# Side-chain replacements in a nanobody designed against DcrB

The target was the periplasmic protein DcrB of Gammaproteobacteria, possibly a single domain of it: MIRKKIWRCWRSALEDQQRSRDPQLQVVTNKAIELKGHKMQQLDSIISAKGQTAYSSVILGNVGNQLLTMQITLPADDQQKAQTTAENIINTLVIQ

The starting binder was a 125-residue nanobody: EVQLVESGGGVVQPGRSLRLSCAASGFTFSKYAMHWVRQAPGKGLEWIGNINTDGSTNYNPSLKSLVTISRDDSTNTLYLQMNSLRAEDTAIYYCARVVISYSSGYYGNWEGLSWGKGTLVTVSS

Modelled complex:
Amino acid sequence: MIRKKIWRCWRSALEDQQRSRDPQLQVVTNKAIELKGHKMQQLDSIISAKGQTAYSSVILGNVGNQLLTMQITLPADDQQKAQTTAENIINTLVIQ
Amino acid sequence: EVQLVESGGGVVQPGRSLRLSCAASGFTFSKYAMHWVRQAPGKGLEWIGNINTDGSTNYNPSLKSLVTISRDDSTNTLYLQMNSLRAEDTAIYYCARVVISYSSGYYGNWEGLSWGKGTLVTVSS
């Protein structure tokens, strides 16, 4: 029960954590994915800090009893290309 | 404060080679995988490749024969070697740090933007 609530809360908790950093965050996607055999939550968003915009992709998931977080920040002038680039980077992940 | 400073760009003739550098400071460079990305005028961002902490590399299949990524952890420097340059390789080239964190029950720490200001490469006759 507690583990199931933690998994369901990750979608909103990841979004809330990112919003505390950037209150003007614009969600592009927020989805469950499987990465290298592990279930993860991926939040892609447009962030704005100090007058600059960026494409942010954050991946969160359990690996054993630890929480893995992966953060990618890219220029945001072409959202589709930034998303493709983030996916290429995500696919290079090596899980310890 | 994390800093990534790209250099080595400039005007170069088609068919020539060019080596870009990325000077890193403000973090333990040897503990991070590093990436190169580029953006051509009027086009979106394109991933070039990465180099892991153990020196292993992955490349965009469309660029694999043209580029080589290396790192020197003793000087905190990332390199991109580009060969047989073409006009379509005209772009701003960026290095990027990918942040990976492990923790036991809290979300990982968030860091600011982890990419440099870029260096312009213009391939022109």

The site combined target strands, notably Gln66 to Pro75, with a helical face bearing Thr85, Ile89 and Thr92. The binder's CDR3 loop paired with that strand through backbone hydrogen bonds and reached toward target Gln17, while framework Leu45 and Trp47 lay against the helical face. Numbering is sequential along each chain and follows no antibody scheme. All structures and effects described here are model predictions, untested by experiment.

## p.Val98Asn

Asparagine at CDR3 position 98 ranked lower than the starting valine. Val98 had nestled against target Met70, Ile72 and Ile89, and the variant could not be placed reliably. A polar amide probably suited this hydrophobic patch poorly.

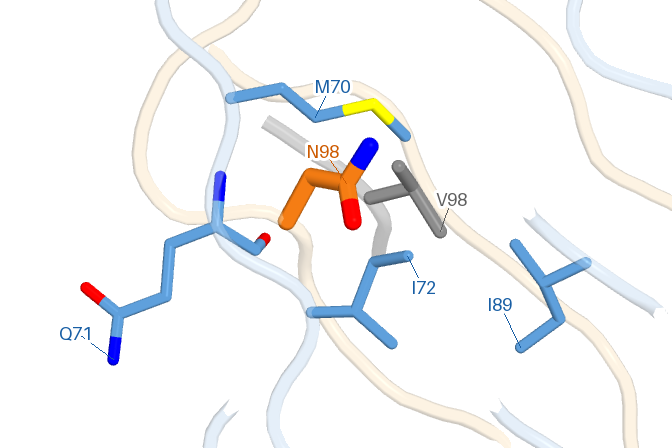
p.Val98Asn beside target Met70, Ile72 and Ile89, with the old side chain gray, the new one orange and the target blue. Dashes in these pictures mark polar contacts in a single prediction; some don't hold up in repeat predictions, and the text doesn't count them.

## p.Val99Ser/p.Tyr107Ile/p.Gly108Tyr/p.Leu113Asp

These four replacements came out far ahead in the prediction and were carried forward as the working design. Where glycine had offered almost nothing, Tyr108 lay against target Leu14, Gln17, Val58, Leu60 and Thr69 and hydrogen-bonded to Gln17 and Gln18. Ile107 kept only target Leu60 among the former tyrosine's partners but added a backbone hydrogen bond to Thr69. Ser99 preserved the backbone pairing with target Gln71, and Asp113 exchanged target Thr73 for the oppositely charged Lys50. The gain could not be assigned to any one replacement.

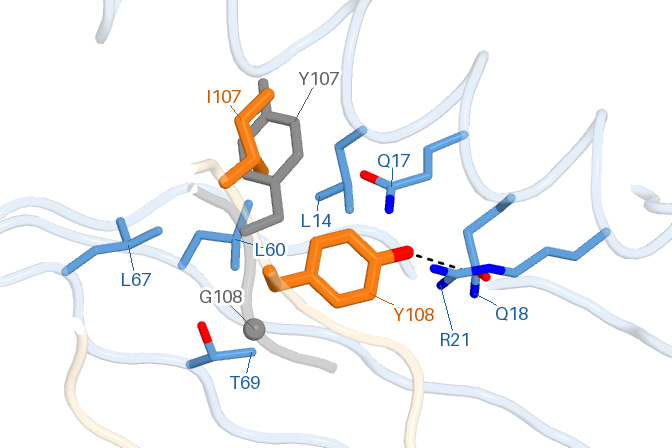
p.Tyr107Ile/p.Gly108Tyr with target Leu14, Gln17, Gln18, Leu60 and Thr69.

## p.Ile107Val

Shortening Ile107 to valine left the ranking essentially unchanged, and isoleucine stayed. Valine lost the contacts with target Leu60 and Thr69 and only grazed Leu67, suggesting that those contacts mattered little.

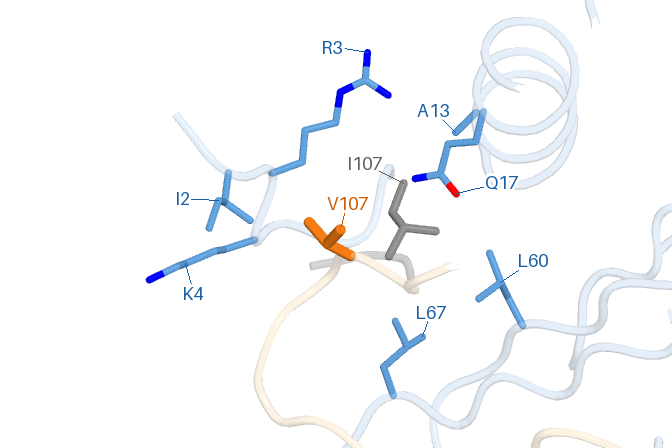
p.Ile107Val with target Gln17, Leu60 and Leu67.

## p.Ser103Asp

Aspartate at 103 was disfavored by the calculation. The backbone hydrogen bond from Ser103 to target Leu67 gave way to glancing contact with Gln66 and Leu67. The carboxylate may have loosened this end of the strand pairing.

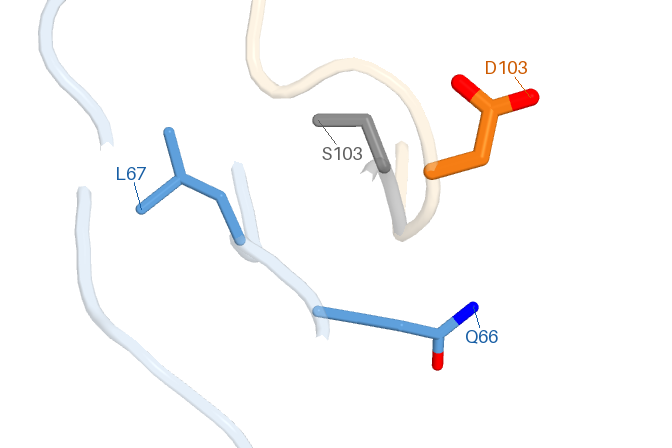
p.Ser103Asp beside target Gln66 and Leu67.

## p.Asn52Arg/p.Ser101Leu/p.Ile107Leu/p.Tyr108Asp

The predicted effect of this combination was strongly negative, and no dependable binding mode emerged. It put a charge where Tyr108 had met hydrophobic target residues and enlarged Ser101, which had paired with target Thr69. Either could have hurt, as could the other two replacements.

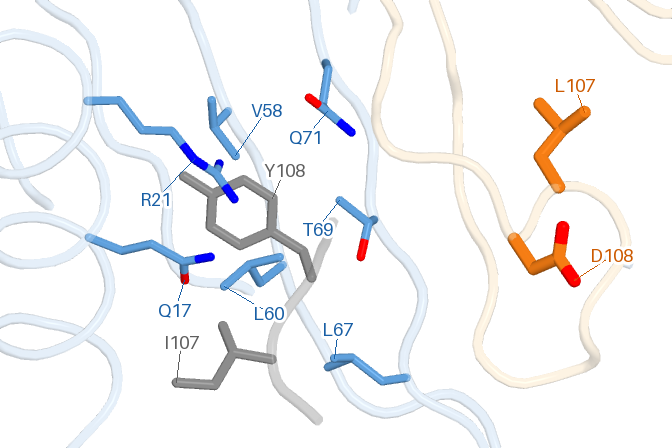
p.Ile107Leu/p.Tyr108Asp laid onto the earlier design's pose, near target Gln17, Val58, Leu60 and Thr69.

## p.Val98Ser

Serine at 98 ranked far lower than the working design. As with asparagine, the binder's placement became uncertain, supporting the inference that target Met70, Ile72 and Ile89 needed a nonpolar partner.

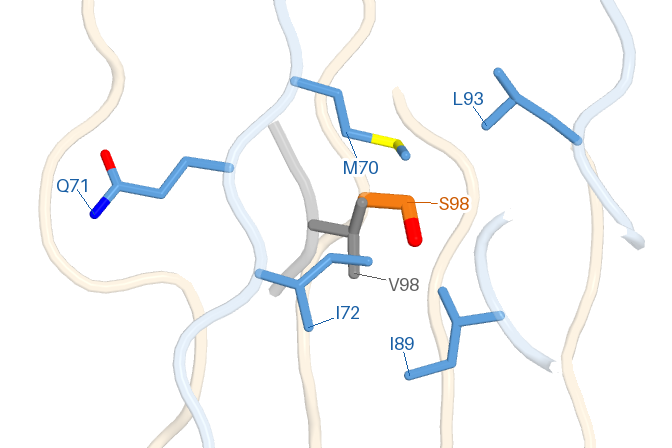
p.Val98Ser among target Met70, Ile72, Ile89 and Leu93.

## p.His35Ile/p.Val98Asp/p.Ser99Tyr/p.Asp113Trp

This set came out far behind in the prediction, without a trustworthy model of the complex. Burying aspartate in place of Val98 was a plausible cause. However, the binder also lost His35, which had rested on target Ile89 and Thr92, and the four effects could not be separated.

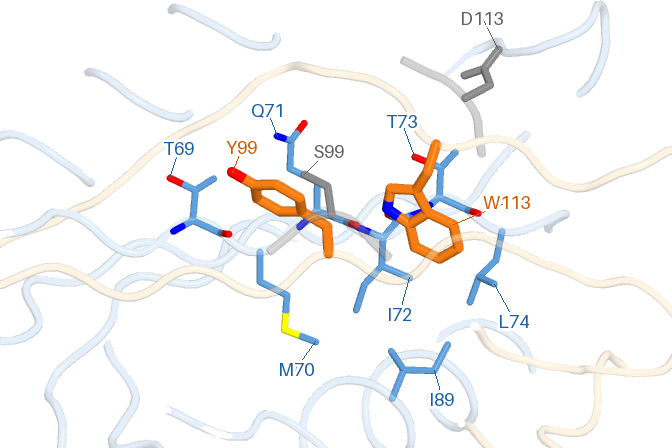
p.Ser99Tyr/p.Asp113Trp laid onto the earlier design's pose, along target Thr69 to Leu74.

## p.Ser101Asn

Replacing Ser101 with asparagine was predicted to diminish binding. The backbone hydrogen bond to target Thr69 survived, and binder Ile107 gained contact with target Gln17, so the contacts did not explain the decline.

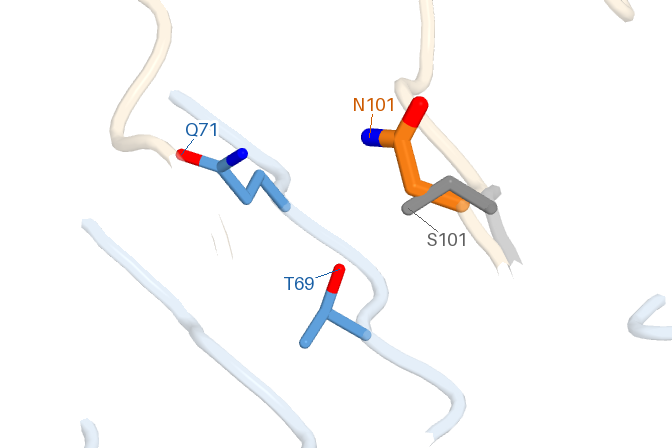
p.Ser101Asn beside target Thr69 and Gln71.

## p.Asn52Asp/p.Asn58Arg/p.Tyr108Leu/p.Gly112Ala

Together these replacements ranked lower. Leu108 merely brushed target Thr69, giving up the tyrosine's broad packing and hydrogen bonds, and binder Trp115 no longer packed against target Lys50. Arg58 maintained contact with target Thr92, while Asp52 and Ala112 sat at the margin. The losses at 108 may have contributed, but that replacement was not isolated.

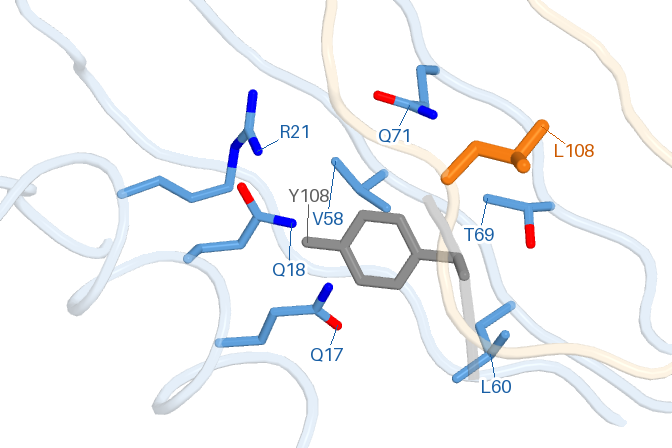
p.Tyr108Leu with target Gln17, Gln18, Val58, Leu60 and Thr69.

## p.Tyr102Ser

Serine at 102 was strongly disfavored by the calculation. The tyrosine had covered target Val63, Gln66 and Leu68, whereas serine reached only Gln66, forming a hydrogen bond. Binder His35 and Val98 also lost contact with target Thr92 and Ile89, respectively. The new polar bond apparently could not substitute for the ring's hydrophobic surface.

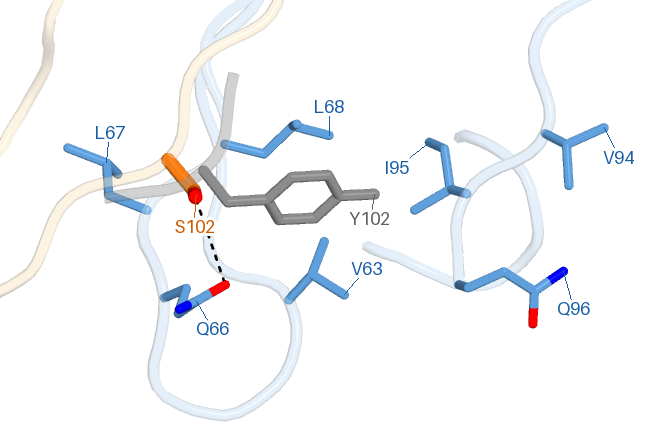
p.Tyr102Ser with target Val63, Gln66, Leu68 and Gln96.

## p.Asn52Asp

On its own, aspartate at CDR2 position 52 had a large negative predicted effect. Asn52 had only skimmed target Thr92 and Val94, yet the variant had no reliable placement. A charge may have been unwelcome there, although the earlier combination containing it had suffered less, a difference the contacts left unexplained.

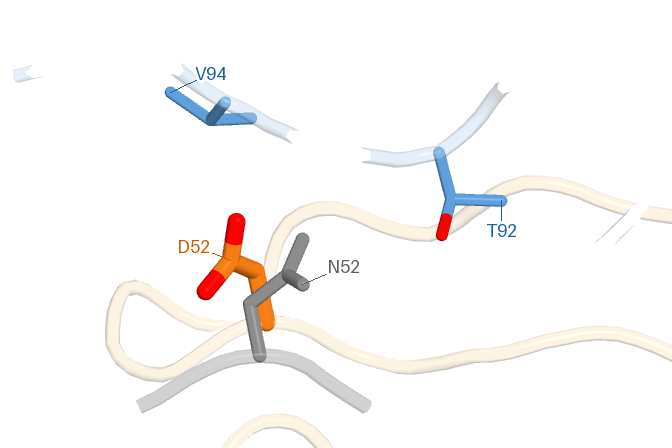
p.Asn52Asp near target Thr92 and Val94.

## p.Glu111Ile

Isoleucine at 111 was neutral in the prediction and was not kept. The backbone hydrogen bond from Glu111 to target Gln71 faded to a marginal contact, so neither that bond nor the charge appeared essential.

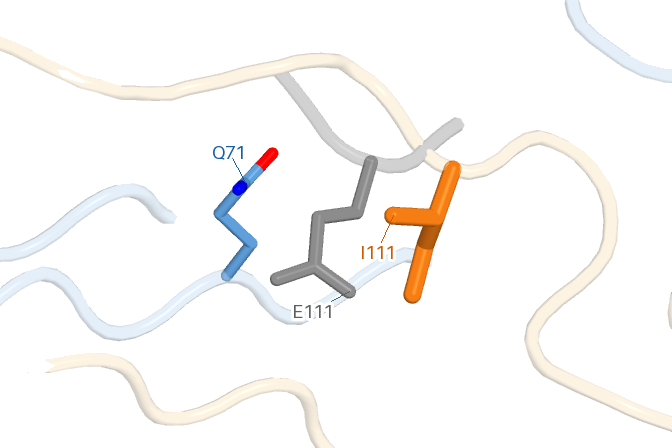
p.Glu111Ile beside target Gln71.

## p.Ser99Asn

Asparagine at 99 ranked about level with serine and was not adopted. Both paired with target Gln71 through the backbone, and a new contact between binder Tyr106 and target Met1 brought no evident benefit.

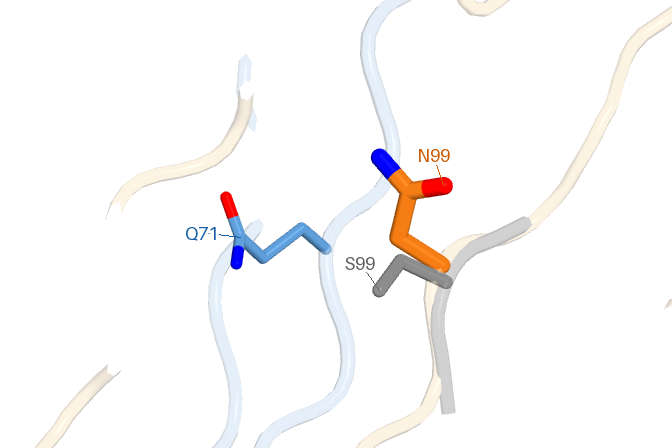
p.Ser99Asn beside target Gln71.

## p.Ser99Val

Restoring the starting valine at 99 was predicted to boost binding, and this variant became the working design. The pairing with target Gln71 persisted, while binder Trp110 lost contact with target Gln18 and binder Trp115 lost a backbone hydrogen bond to target Lys50. These contacts did not account for the gain, but valine's β-branched side chain favors extended conformations and may have steadied the strand.

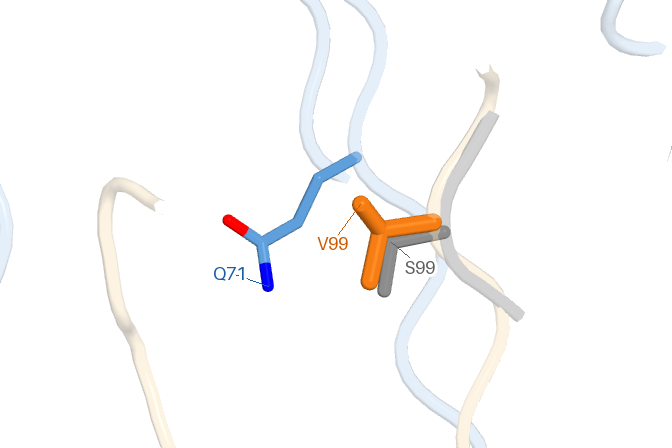
p.Ser99Val beside target Gln71.

## p.Ser114Ile

Isoleucine at 114 fell far behind the new working design in the prediction. Ser114 had made no persistent target contact, yet the variant's placement was uncertain. The bulkier side chain may have acted indirectly, by disturbing the base of CDR3.

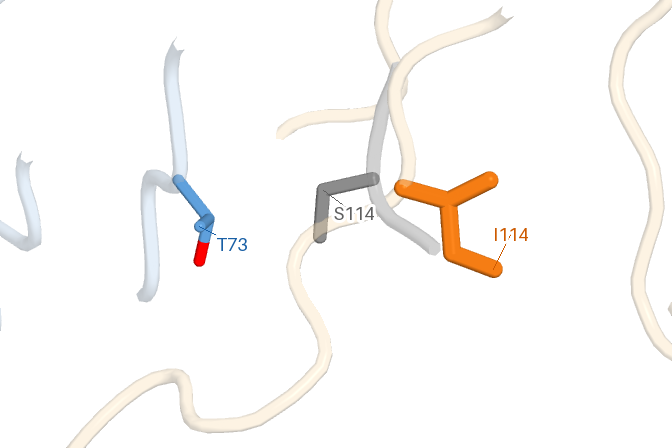
p.Ser114Ile laid onto the earlier design's pose, near target Thr73.

## p.Tyr108Asn

The predicted effect of asparagine at 108 was negative. In the model of this working design, Tyr108 only grazed target Gln17 and Gln71, so its earlier broad packing was not a constant feature. Asn108 brushed Gln17 alone, while binder Ile107 and Trp110 gained contacts with that target residue. The contacts gave no clear reason for the decline.

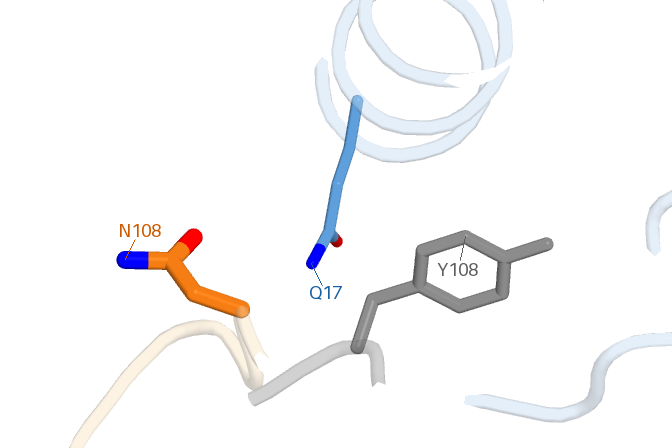
p.Tyr108Asn near target Gln17, with the old binder laid onto the new pose.

## p.Ala33Asn/p.Val99Ser/p.Tyr106Leu/p.Tyr108Gly

This combination made no appreciable difference to the ranking and was not carried forward. Position 33 stayed clear of the target, 106 remained peripheral, and Ser99 kept the strand pairing. Gly108 formed a backbone hydrogen bond to target Gln17, and binder Trp110 regained target Gln18. Tyr108 thus seemed dispensable in this setting, although opposing effects might have cancelled.

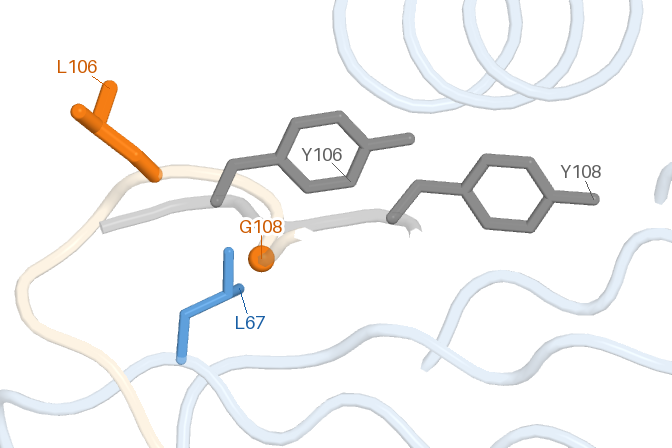
p.Tyr106Leu/p.Tyr108Gly with target Leu67, the old binder laid onto the new pose.

## p.Ile100Leu/p.Ser103Gly/p.Gly105Tyr/p.Asp113Pro

These four replacements ranked far lower. Leu100 kept target Met70 and Leu93 and added Leu68, Gly103 still paired with target Leu67, and Tyr105 engaged target Ala13 and Leu67. However, Pro113 made no lasting contact, and binder His35, Leu45 and Tyr102 lost packing against target Thr92, Thr85 and Val63, respectively. Moving a flexible glycine and adding a rigid proline may have reshaped the loop.

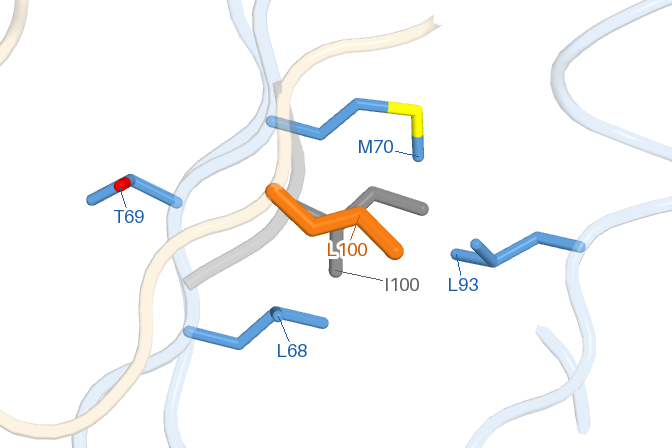
p.Ile100Leu among target Leu68, Thr69, Met70 and Leu93.

## p.Val99Ala

Alanine at 99 was heavily disfavored by the calculation. Valine had paired with target Gln71, whereas the variant could not be positioned with confidence. Alanine's weak strand preference may have contributed, but it was at most a partial explanation, since serine and asparagine, hardly strong strand formers, had both maintained the pairing.

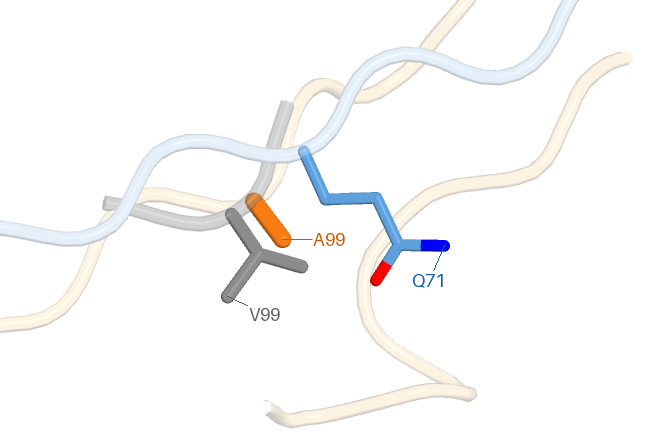
p.Val99Ala beside target Gln71.

## p.Tyr107Ile/p.Gly108Tyr/p.Leu113Asp

The best design overall carried these three net replacements: EVQLVESGGGVVQPGRSLRLSCAASGFTFSKYAMHWVRQAPGKGLEWIGNINTDGSTNYNPSLKSLVTISRDDSTNTLYLQMNSLRAEDTAIYYCARVVISYSSGYIYNWEGDSWGKGTLVTVSS

It ranked far higher than the start, and its interface was predicted with moderate confidence.

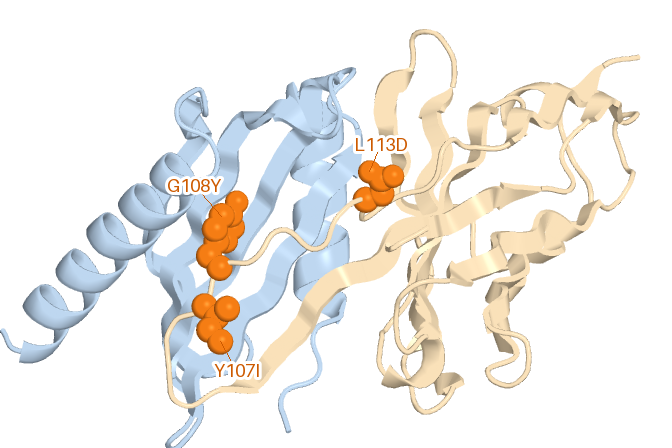
The final complex, with the target pale blue, the binder pale orange and the p.Tyr107Ile/p.Gly108Tyr/p.Leu113Asp side chains as orange spheres.

Against DcrB, the predictions favored a CDR3 strand whose positions 99, 101 and 103 paired with target Gln71, Thr69 and Leu67, preferably as valine, serine and serine. They also favored nonpolar Val98 against target Met70, Ile72 and Ile89, and aromatic Tyr102 over target Val63 and Leu68. Binder Ile100, His35, Leu45, Trp47 and Trp115 supplied further packing, though none was varied alone. Ile107, Tyr108 and Asp113 were favored as a group, with some latitude at 107 and at nearby 111. The predictions argued against polar residues at 98, alanine at 99, asparagine at 101 or 108, serine at 102, aspartate at 52 or 103, and isoleucine at 114.